# Reading the surface of a TetR family regulator with a minibinder

The target is a TetR family transcriptional regulator from Actinomycetes. The site is a largely helical surface, where exposed leucine and isoleucine side chains lie among arginines, acidic residues and flanking loops. The binder is a helical miniprotein of 71 residues.

Target sequence: MPRPRKFLESDVVSSASEVFAVHGLAAATLDDLVRATGLGKQSLYNAFGGKRELFFRALSEDREEATRAVSEALGHDDASPLERIRGHLLTMAIEFSSSDRRVSLTTRALVESTGEEDPLSTATKTGIEQLAGVYAQCLEHARENREIPEDANVQSLAVYFVAVTRGMELLGRAGVGRGVLTAVALDALRVLHGRRMDETTPPGDAGQPGLRGPKQT

Starting binder sequence: SRELLMRILSVGRQIVEVAERGDGPENREERRRLVKEFYDLLAEYQLNFDDEIEEEDIEEVLEAIRDFRSH

Co-folded model of the target and the binder:
Amino acid sequence: MPRPRKFLESDVVSSASEVFAVHGLAAATLDDLVRATGLGKQSLYNAFGGKRELFFRALSEDREEATRAVSEALGHDDASPLERIRGHLLTMAIEFSSSDRRVSLTTRALVESTGEEDPLSTATKTGIEQLAGVYAQCLEHARENREIPEDANVQSLAVYFVAVTRGMELLGRAGVGRGVLTAVALDALRVLHGRRMDETTPPGDAGQPGLRGPKQT
Amino acid sequence: SRELLMRILSVGRQIVEVAERGDGPENREERRRLVKEFYDLLAEYQLNFDDEIEEEDIEEVLEAIRDFRSH
């Protein structure tokens, strides 16, 4: 029975992404892909050009979906920018500690990347940049809204949240529970209330000038 | 504490009920208050979270919250 190629391809790519997330490119077999997608080997070859091409297609679509999901979580108007980041991180703590915890293809590709100029490392760097860009947009709004310091380094903080959420995903796969991942999320959020523009090393017992009042050590 | 747990469960139930009623603009303020309260309570409850709320119940709440965003 013929089907529209575009509809078949997205379903096939999604199923293939799950196989590749479990096995990686090298260990995933065509038989695994046939079993997961319901397509014969020749059909997979004709549609995608081979296992390697299907892998990079699956990685690209997983990356786009991960970016879209974060953009959707951070782009709504139901809360302030900072509150949106908090809700997003708390949701990630729950999702990454679920009983069906699996590492996404995006995160597996990050783990397997070497930092060289091969196609996998290049695609991974693009994915990091895309995710960081979404965090940076929301952080910029939080800074404009005065929810974080005016001199906050939004680009550095964005990459920091990419690192935190990918780390939470890996810890969750290792069996770290919801309570601990929630604590990680809350600790990461405390970084957003960091230094003011004119903050210096705190004096010994002397009070620190600032909006927050009591001295710090 | 037990009080925080009961509040989380109550707010979560209300979120699901609002989603089941349909998602017209007239419910927007109620949705905003409930979602904010839910995340506030989760942040406060963090260390007692692992085994006291059924996974499927909290996933249902998260799905309802995602539905609000698509409308």
């Amino acid at each position: 029975m013929p089907r529209p190629r575009k509809f078949l391809e997205s379903d096939v790519v999604s199923s293939a992404s799950e196989v590749f997330a479990v096995h990686g490119l090298a260990a995933a077999t065509l038989d695994d892909l046939v079993r997961a997608t319901g397509l014969g080997k020749q059909s997979l070859y004709n549609a995608f050009g081979g296992k390697r091409e299907l892998f990079f297609r699956a990685l690209s679509e997983d990356r786009e979906e991960a970016t879209r999901a974060v953009s959707e979580a951070l782009g709504h108007d139901d809360a302030s920018p900072l509150e949106r980041i908090r809700g997003h991180l708390l949701t990630m703590a729950i999702e990454f500690s679920s009983s069906d915890r699996r590492v996404s293809l995006t995160t597996r590709a990050l783990v397997e990347s070497t930092g060289e100029e091969d196609p996998l490392s290049t695609a991974t760097k693009t994915g990091i940049e895309q995710l960081a860009g979404v965090y940076a947009q929301c952080l910029e709004h939080a800074r404009e809204n005065r929810e974080i310091p005016e001199d906050a380094n939004v680009q550095s903080l964005a990459v920091y949240f990419v690192a935190v959420t990918r780390g939470m995903e890996l810890l969750g796969r290792a069996g770290v529970g919801r309570g601990v991942l929630t604590a990680v999320a809350l600790d990461a959020l405390r970084v957003l209330h960091g230094r003011r523009m004119d903050e210096t090393t705190p004096p010994g017992d002397a009070g620190q000038p600032g909006l927050r009042g009591p001295k710090q050590t | 504490s037990r009080e925080l747990l009961m509040r989380i469960l109550s707010v979560g139930r209300q979120i699901v009920e609002v989603a089941e009623r349909g998602d017209g603009p007239e419910n927007r303020e109620e949705r905003r208050r409930l979602v904010k309260e839910f995340y506030d309570l989760l942040a406060e409850y963090q260390l007692n979270f692992d085994d006291e709320i059924e996974e499927e119940d909290i996933e249902e709440v998260l799905e309802a919250i995602r539905d609000f965003r698509s409308h």

At the start, the binder's second helix lays Y39 against target G87 and L90 and pairs D40 with target R86. Its third helix brings I58 and L62 to target I94. Every structure and every effect on binding described here comes from computation, not experiment. Each variant is made from, and compared with, the baseline, meaning the best design so far. Mutations always refer to the binder.

## I58->Y

Against the target, I58->Y makes for a far better predicted binder. The isoleucine rests on target I94 alone, whereas the tyrosine also reaches target R178, whose long side chain can lie against an aromatic ring. The pose shifts, bringing binder R32 and V35 to target A79 while binder Y39 loses its hydrogen bond to target T91. The gain may owe as much to this reseating as to the ring's own contacts. This variant becomes the baseline.

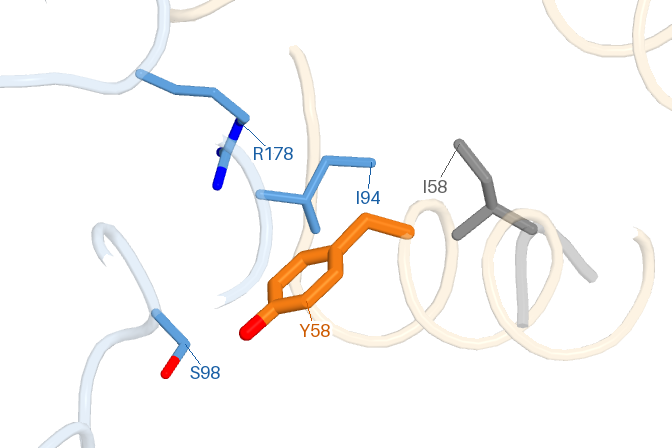
I58->Y with the old binder laid onto the new pose, showing the old side chain in gray, the new in orange, and target I94, S98 and R178 in blue. Each close-up shows one of several predicted models, with close polar atoms joined by dashes; the text counts only contacts that most of the models share.

## E44->L/E55->Q

Predicted affinity for the E44->L/E55->Q variant stays about the same. Position 44 has no steady contact in either form. Binder E55 hydrogen-bonds to the backbone and side chain of target S99, while glutamine only grazes S98 and S99, so those bonds appear dispensable here. The baseline is kept.

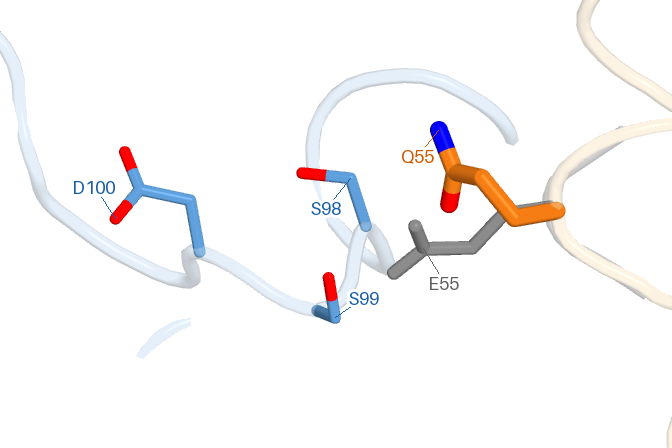
E55->Q beside target S98, S99 and D100.

## V35->I/Y58->I

Should the binder carry V35->I/Y58->I, its affinity is expected to fall sharply. Position 58 gives up target R178, and position 35 leaves target A79 to skim D78. The pose shifts and several starting contacts return, suggesting that removing the tyrosine undoes the earlier reseating, although V35->I may contribute. Neither mutation is retained.

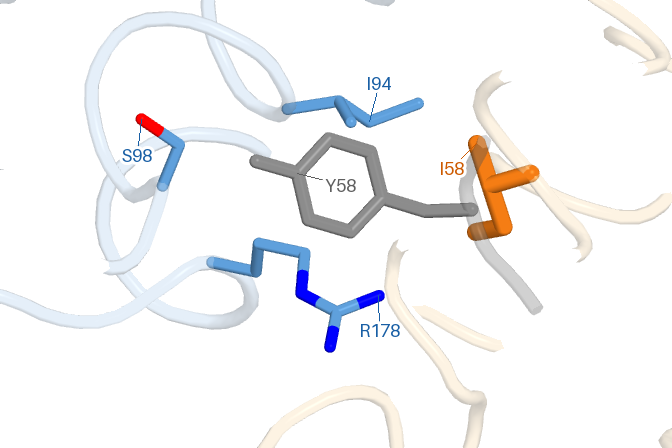
Y58->I beside target I94, S98 and R178.

## R7->K/E55->V

Computed for R7->K/E55->V: much weaker binding to the target. Position 7 makes no lasting contact before or after. Valine at 55 trades the hydrogen bonds with target S99 for packing against target I94 and E95, and binder R32 and V35 lose contacts with target A79. Since glutamine is tolerated at 55, the altered pose is a likelier cause than the missing S99 bonds. The baseline stands.

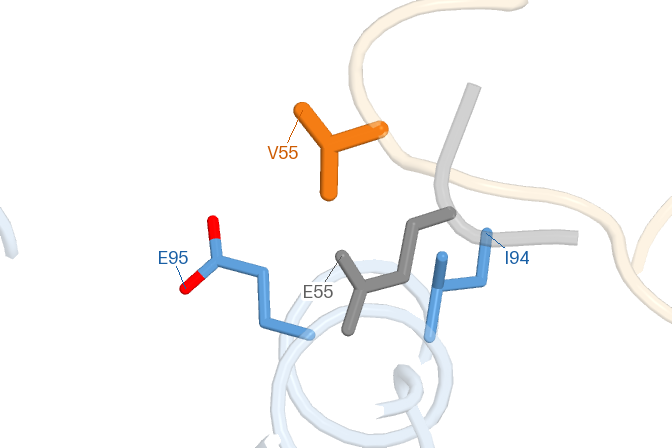
E55->V near target I94 and E95, with the old binder laid onto the new pose.

## D50->E/L62->R

Modelled binding, given D50->E/L62->R, drops steeply, and no reliable pose emerges. In the baseline, binder D50 forms a salt bridge with target R178, and binder L62 covers target T91 and I94. Lengthening the acid could disturb the bridge, and arginine would bring charge to a largely nonpolar contact. The two effects cannot be separated, and both mutations are discarded.

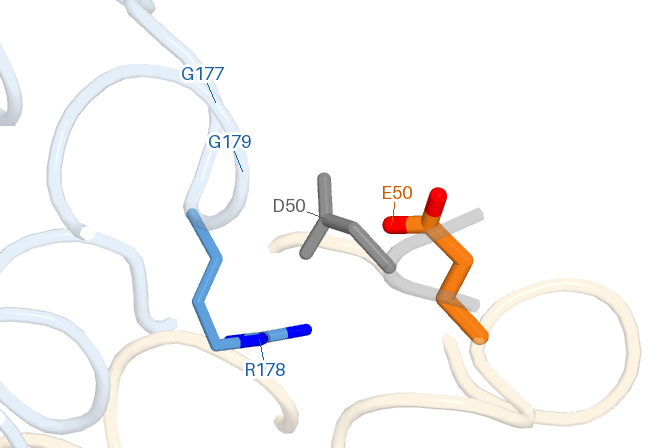
D50->E laid onto the baseline pose, near target G177, R178 and G179.

## R31->I

If R31->I is made, binding is predicted to be far poorer. The arginine lies against target D78, whereas isoleucine finds no steady partner. The binder shifts, losing contacts with target A79 and L90. A long, positive side chain plausibly helps hold the helix beside this acidic loop, and R31 stays.

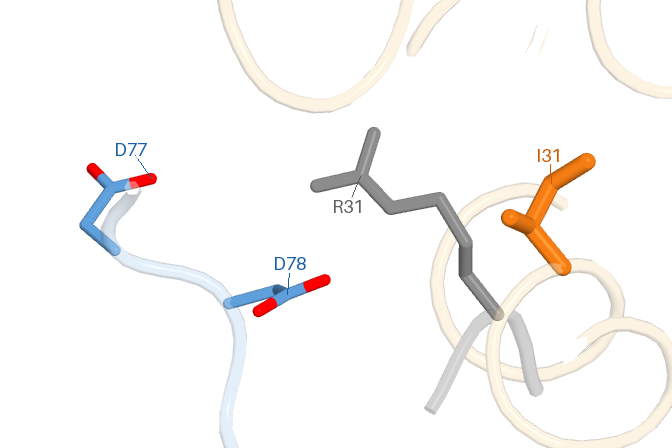
R31->I beside target D77 and D78.

## D51->N/Y58->L

D51->N/Y58->L makes for a much worse binder in the model. Position 51 loses only a faint touch on target K215. Leucine at 58 still meets target I94 and R178, yet the pose moves and contacts with target A79 are lost. Reaching the same partners seems insufficient to reproduce the tyrosine's effect, though D51->N may share the blame. The baseline is unchanged.

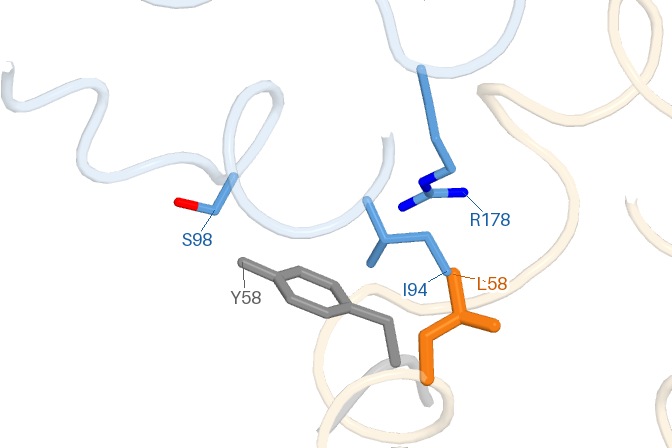
Y58->L beside target I94, S98 and R178.

## D40->W/I65->T

Predicted affinity for the D40->W/I65->T variant goes far down, with no dependable pose. Tryptophan removes the charge that pairs with target R86 and adds considerable bulk. Binder I65 only brushes target T91, which makes position 40 the stronger suspect, but threonine could also unsettle the third helix. The pair is dropped.

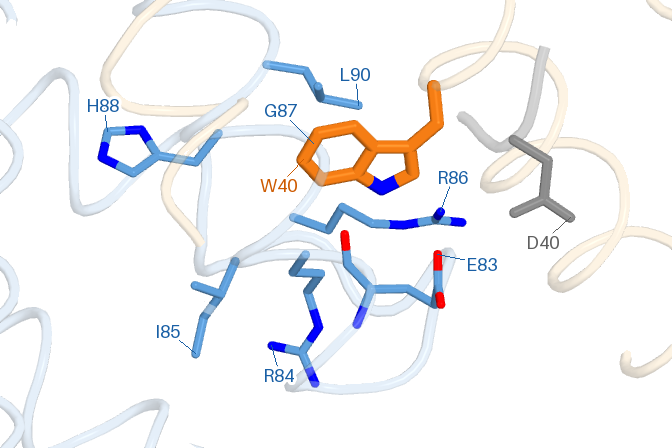
D40->W laid onto the baseline pose, near target E83, R86, G87 and L90.

## K36->N

Should the binder carry K36->N, its computed affinity falls. Asparagine keeps the packing on target E83 and the backbone hydrogen bond to target R86, and even removes a positive charge near that arginine. However, binder R32 and V35 lose their hold on target A79, which may outweigh the relief from repulsion. K36 is retained.

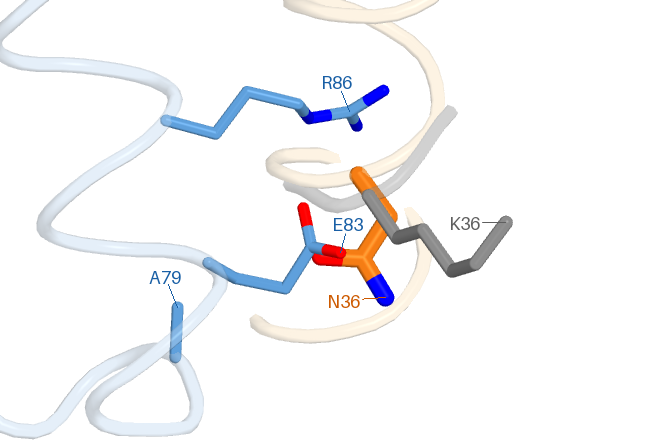
K36->N beside target A79, E83 and R86.

## L42->F/I65->Q

Computed for L42->F/I65->Q: far weaker binding, with the binder's placement uncertain. Binder L42 sits against target L90, where a rigid phenyl ring may not fit. Glutamine at 65 replaces a hydrophobic residue that scarcely meets the target but might support the binder's fold. Neither is carried forward.

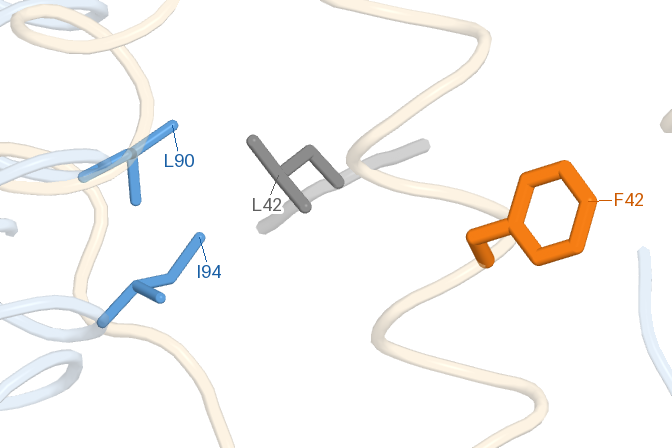
L42->F laid onto the baseline pose, near target L90 and I94.

## R32->E/K36->L

Predicted binding, given R32->E/K36->L, drops greatly, and the complex cannot be modelled with confidence. In the baseline, binder R32 hydrogen-bonds to the backbone of target A79, and binder K36 lies on target E83. The mutations remove two positive charges and add a negative one near target D77, D78 and E83, so unfavorable electrostatics is a reasonable inference. Both basic residues stay.

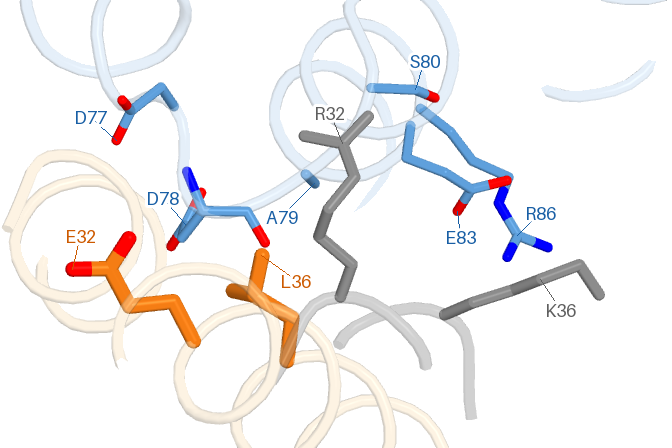
R32->E/K36->L laid onto the baseline pose, near target D77, D78, A79, E83 and R86.

## L62->D

If L62->D is made, binding is expected to be much poorer, and no trustworthy pose is found. Aspartate is costly to strip of water and offers little nonpolar surface to target T91 and I94. Together with the earlier arginine variant, this suggests that position 62 needs hydrophobic packing and resists charge of either sign. The leucine remains.

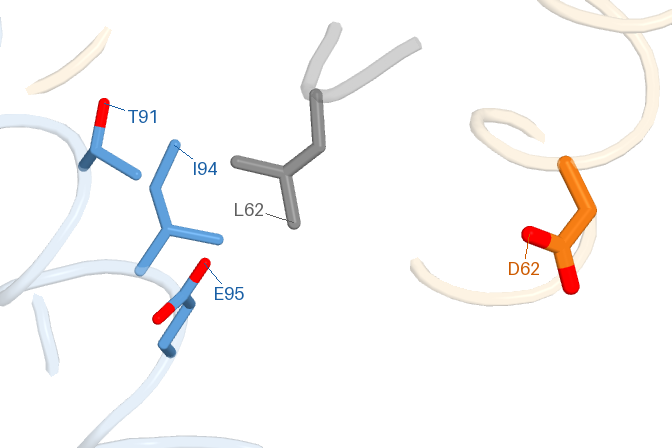
L62->D laid onto the baseline pose, near target T91, I94 and E95.

## Y39->K

Against the target, Y39->K makes for a far worse predicted binder, without a settled pose. The tyrosine covers target L90 and G87, where the absence of a side chain lets a ring approach the helix closely. Lysine probably fills that space poorly, and it brings positive charge near target R86. Y39 is kept.

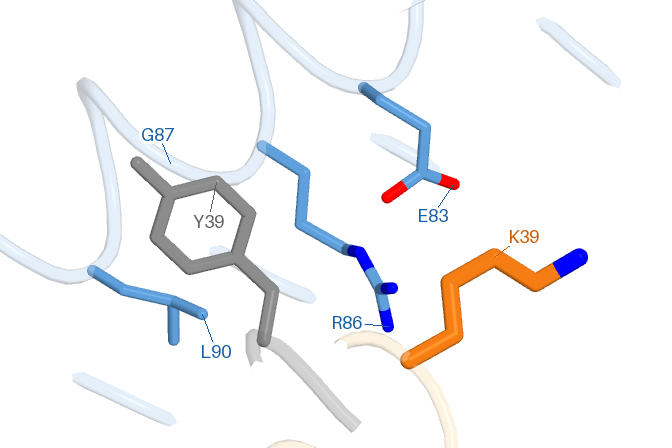
Y39->K laid onto the baseline pose, near target E83, R86, G87 and L90.

## E3->L/F68->R

Predicted affinity for the E3->L/F68->R variant goes down sharply, and its placement is unresolved. Binder E3 has no steady target contact and F68 only skims target D78, so the contacts do not explain the loss. Disturbed packing within the binder is one possibility. The baseline holds.

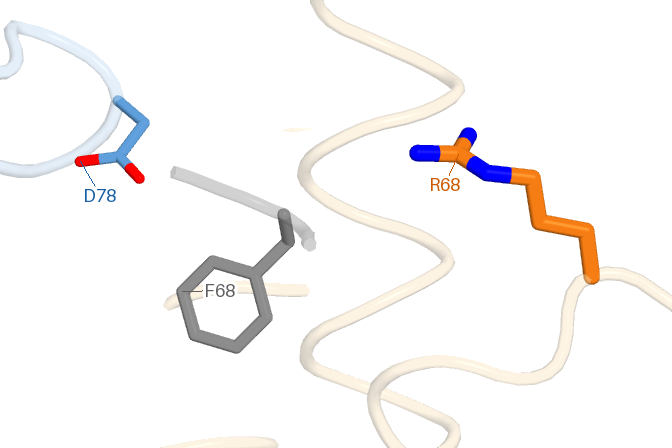
F68->R laid onto the baseline pose, near target D78.

## Q46->L/Y58->A

Should the binder carry Q46->L/Y58->A, its predicted affinity rises. Glutamine at 46 hydrogen-bonds to target T182 and the backbone of L90. Leucine gives up those bonds and nestles against target I94, R178 and T182, while alanine at 58 hardly reaches I94 and R178. The leucine thus seems to take over the surface the tyrosine covered. The backbones of binder D50 and I53 also gain hydrogen bonds to target R178, and binder A43 meets target L186. This variant becomes the baseline.

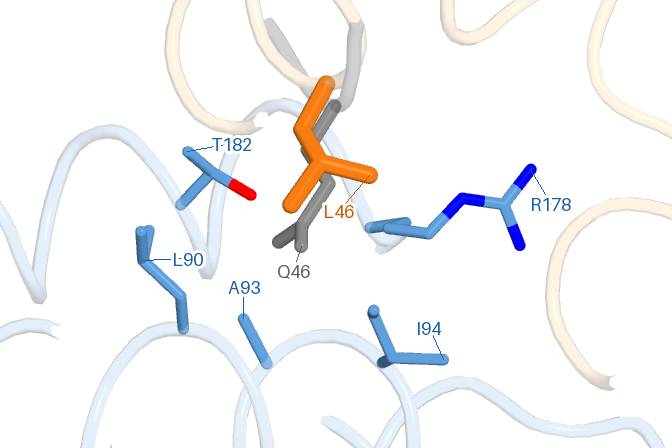
Q46->L among target L90, A93, I94, R178 and T182.

## V35->I/D50->A

Computed for V35->I/D50->A: essentially unaltered binding. Isoleucine keeps target A79 and adds D78. Alanine still touches target R178 but loses the salt bridge and the hydrogen bonds to R178 and G179. Either these polar contacts are worth little overall or the added packing offsets their loss. Neither mutation is adopted.

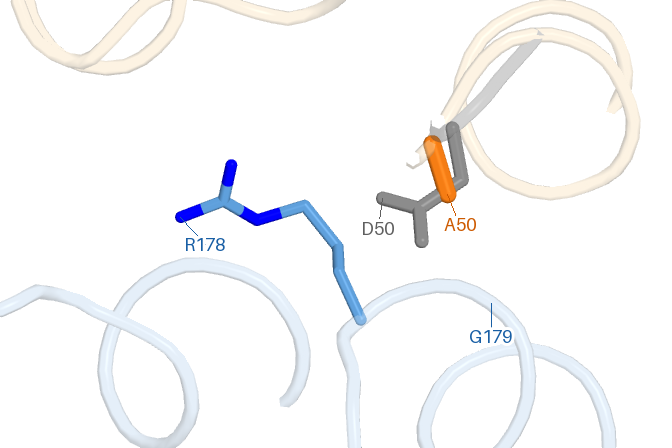
D50->A beside target R178 and G179.

## M6->R/A58->I

Modelled binding, given M6->R/A58->I, stays roughly level. Position 6 remains without a steady contact. Isoleucine restores packing on target I94, but binder I53, E55 and L62 lose contacts with target R178, S99 and T91, respectively. With L46 present, this added bulk at 58 appears to bring no net benefit, and the baseline is kept.

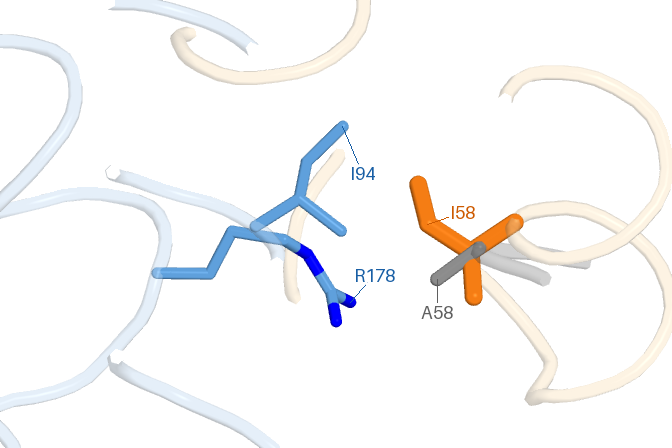
A58->I beside target I94 and R178.

## L46->Q

If L46->Q is made, binding is predicted to be far poorer, with no convincing pose. This reversal leaves A58 in place and so isolates the leucine: alanine at 58 alone cannot account for the earlier gain. With neither binder L46 nor Y58, target I94 and R178 probably lack adequate cover. L46 stays.

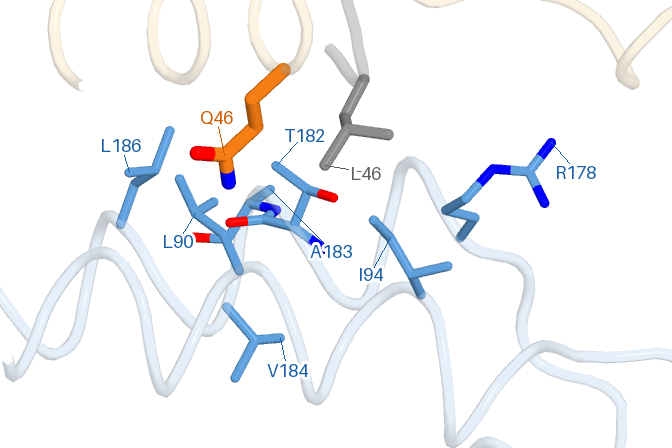
L46->Q laid onto the baseline pose, near target L90, I94, R178 and T182.

## The final design and what the target favors

The best design carries Q46->L/I58->A relative to the start. It is predicted to bind far better than the starting binder, and its interface is modelled with confidence.

Final binder sequence: SRELLMRILSVGRQIVEVAERGDGPENREERRRLVKEFYDLLAEYLLNFDDEIEEEDAEEVLEAIRDFRSH

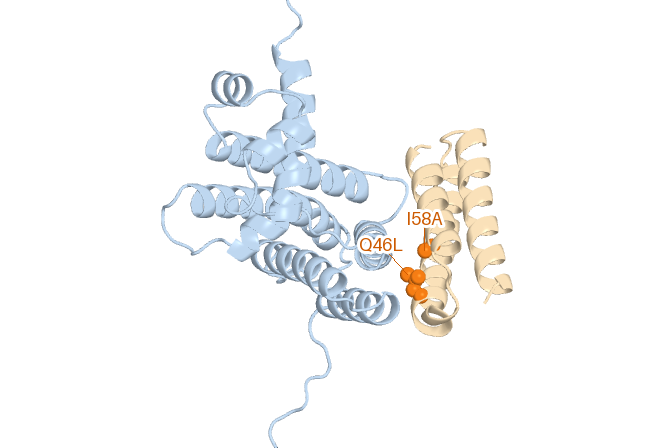
The final complex, with the target in pale blue, the binder in pale orange, and the changed side chains L46 and A58 as orange spheres.

The predictions favor a hydrophobic center: an aromatic ring at binder position 39 over target G87 and L90, and leucines at 42, 46 and 62 against target L90, T91, I94 and T182. The surface spanning target I94 and R178 is well served by binder Y58, and better by L46 paired with A58. Once L46 is present, either alanine or isoleucine appears acceptable at 58.

Around that center, the predictions favor long basic side chains at binder positions 31, 32 and 36, facing the target's acidic stretch from D77 to E83, and aspartate at 40 opposite target R86. The evidence for binder positions 32, 40 and 42 comes only from paired mutations. The polar contacts of binder D50 and E55 look more negotiable, though not every replacement is tolerated. The changes to avoid are lysine at 39, charge at 62, bulky rings at 40 or 42, glutamine at 46 alongside alanine at 58, and substitutions that draw the second helix away from target A79.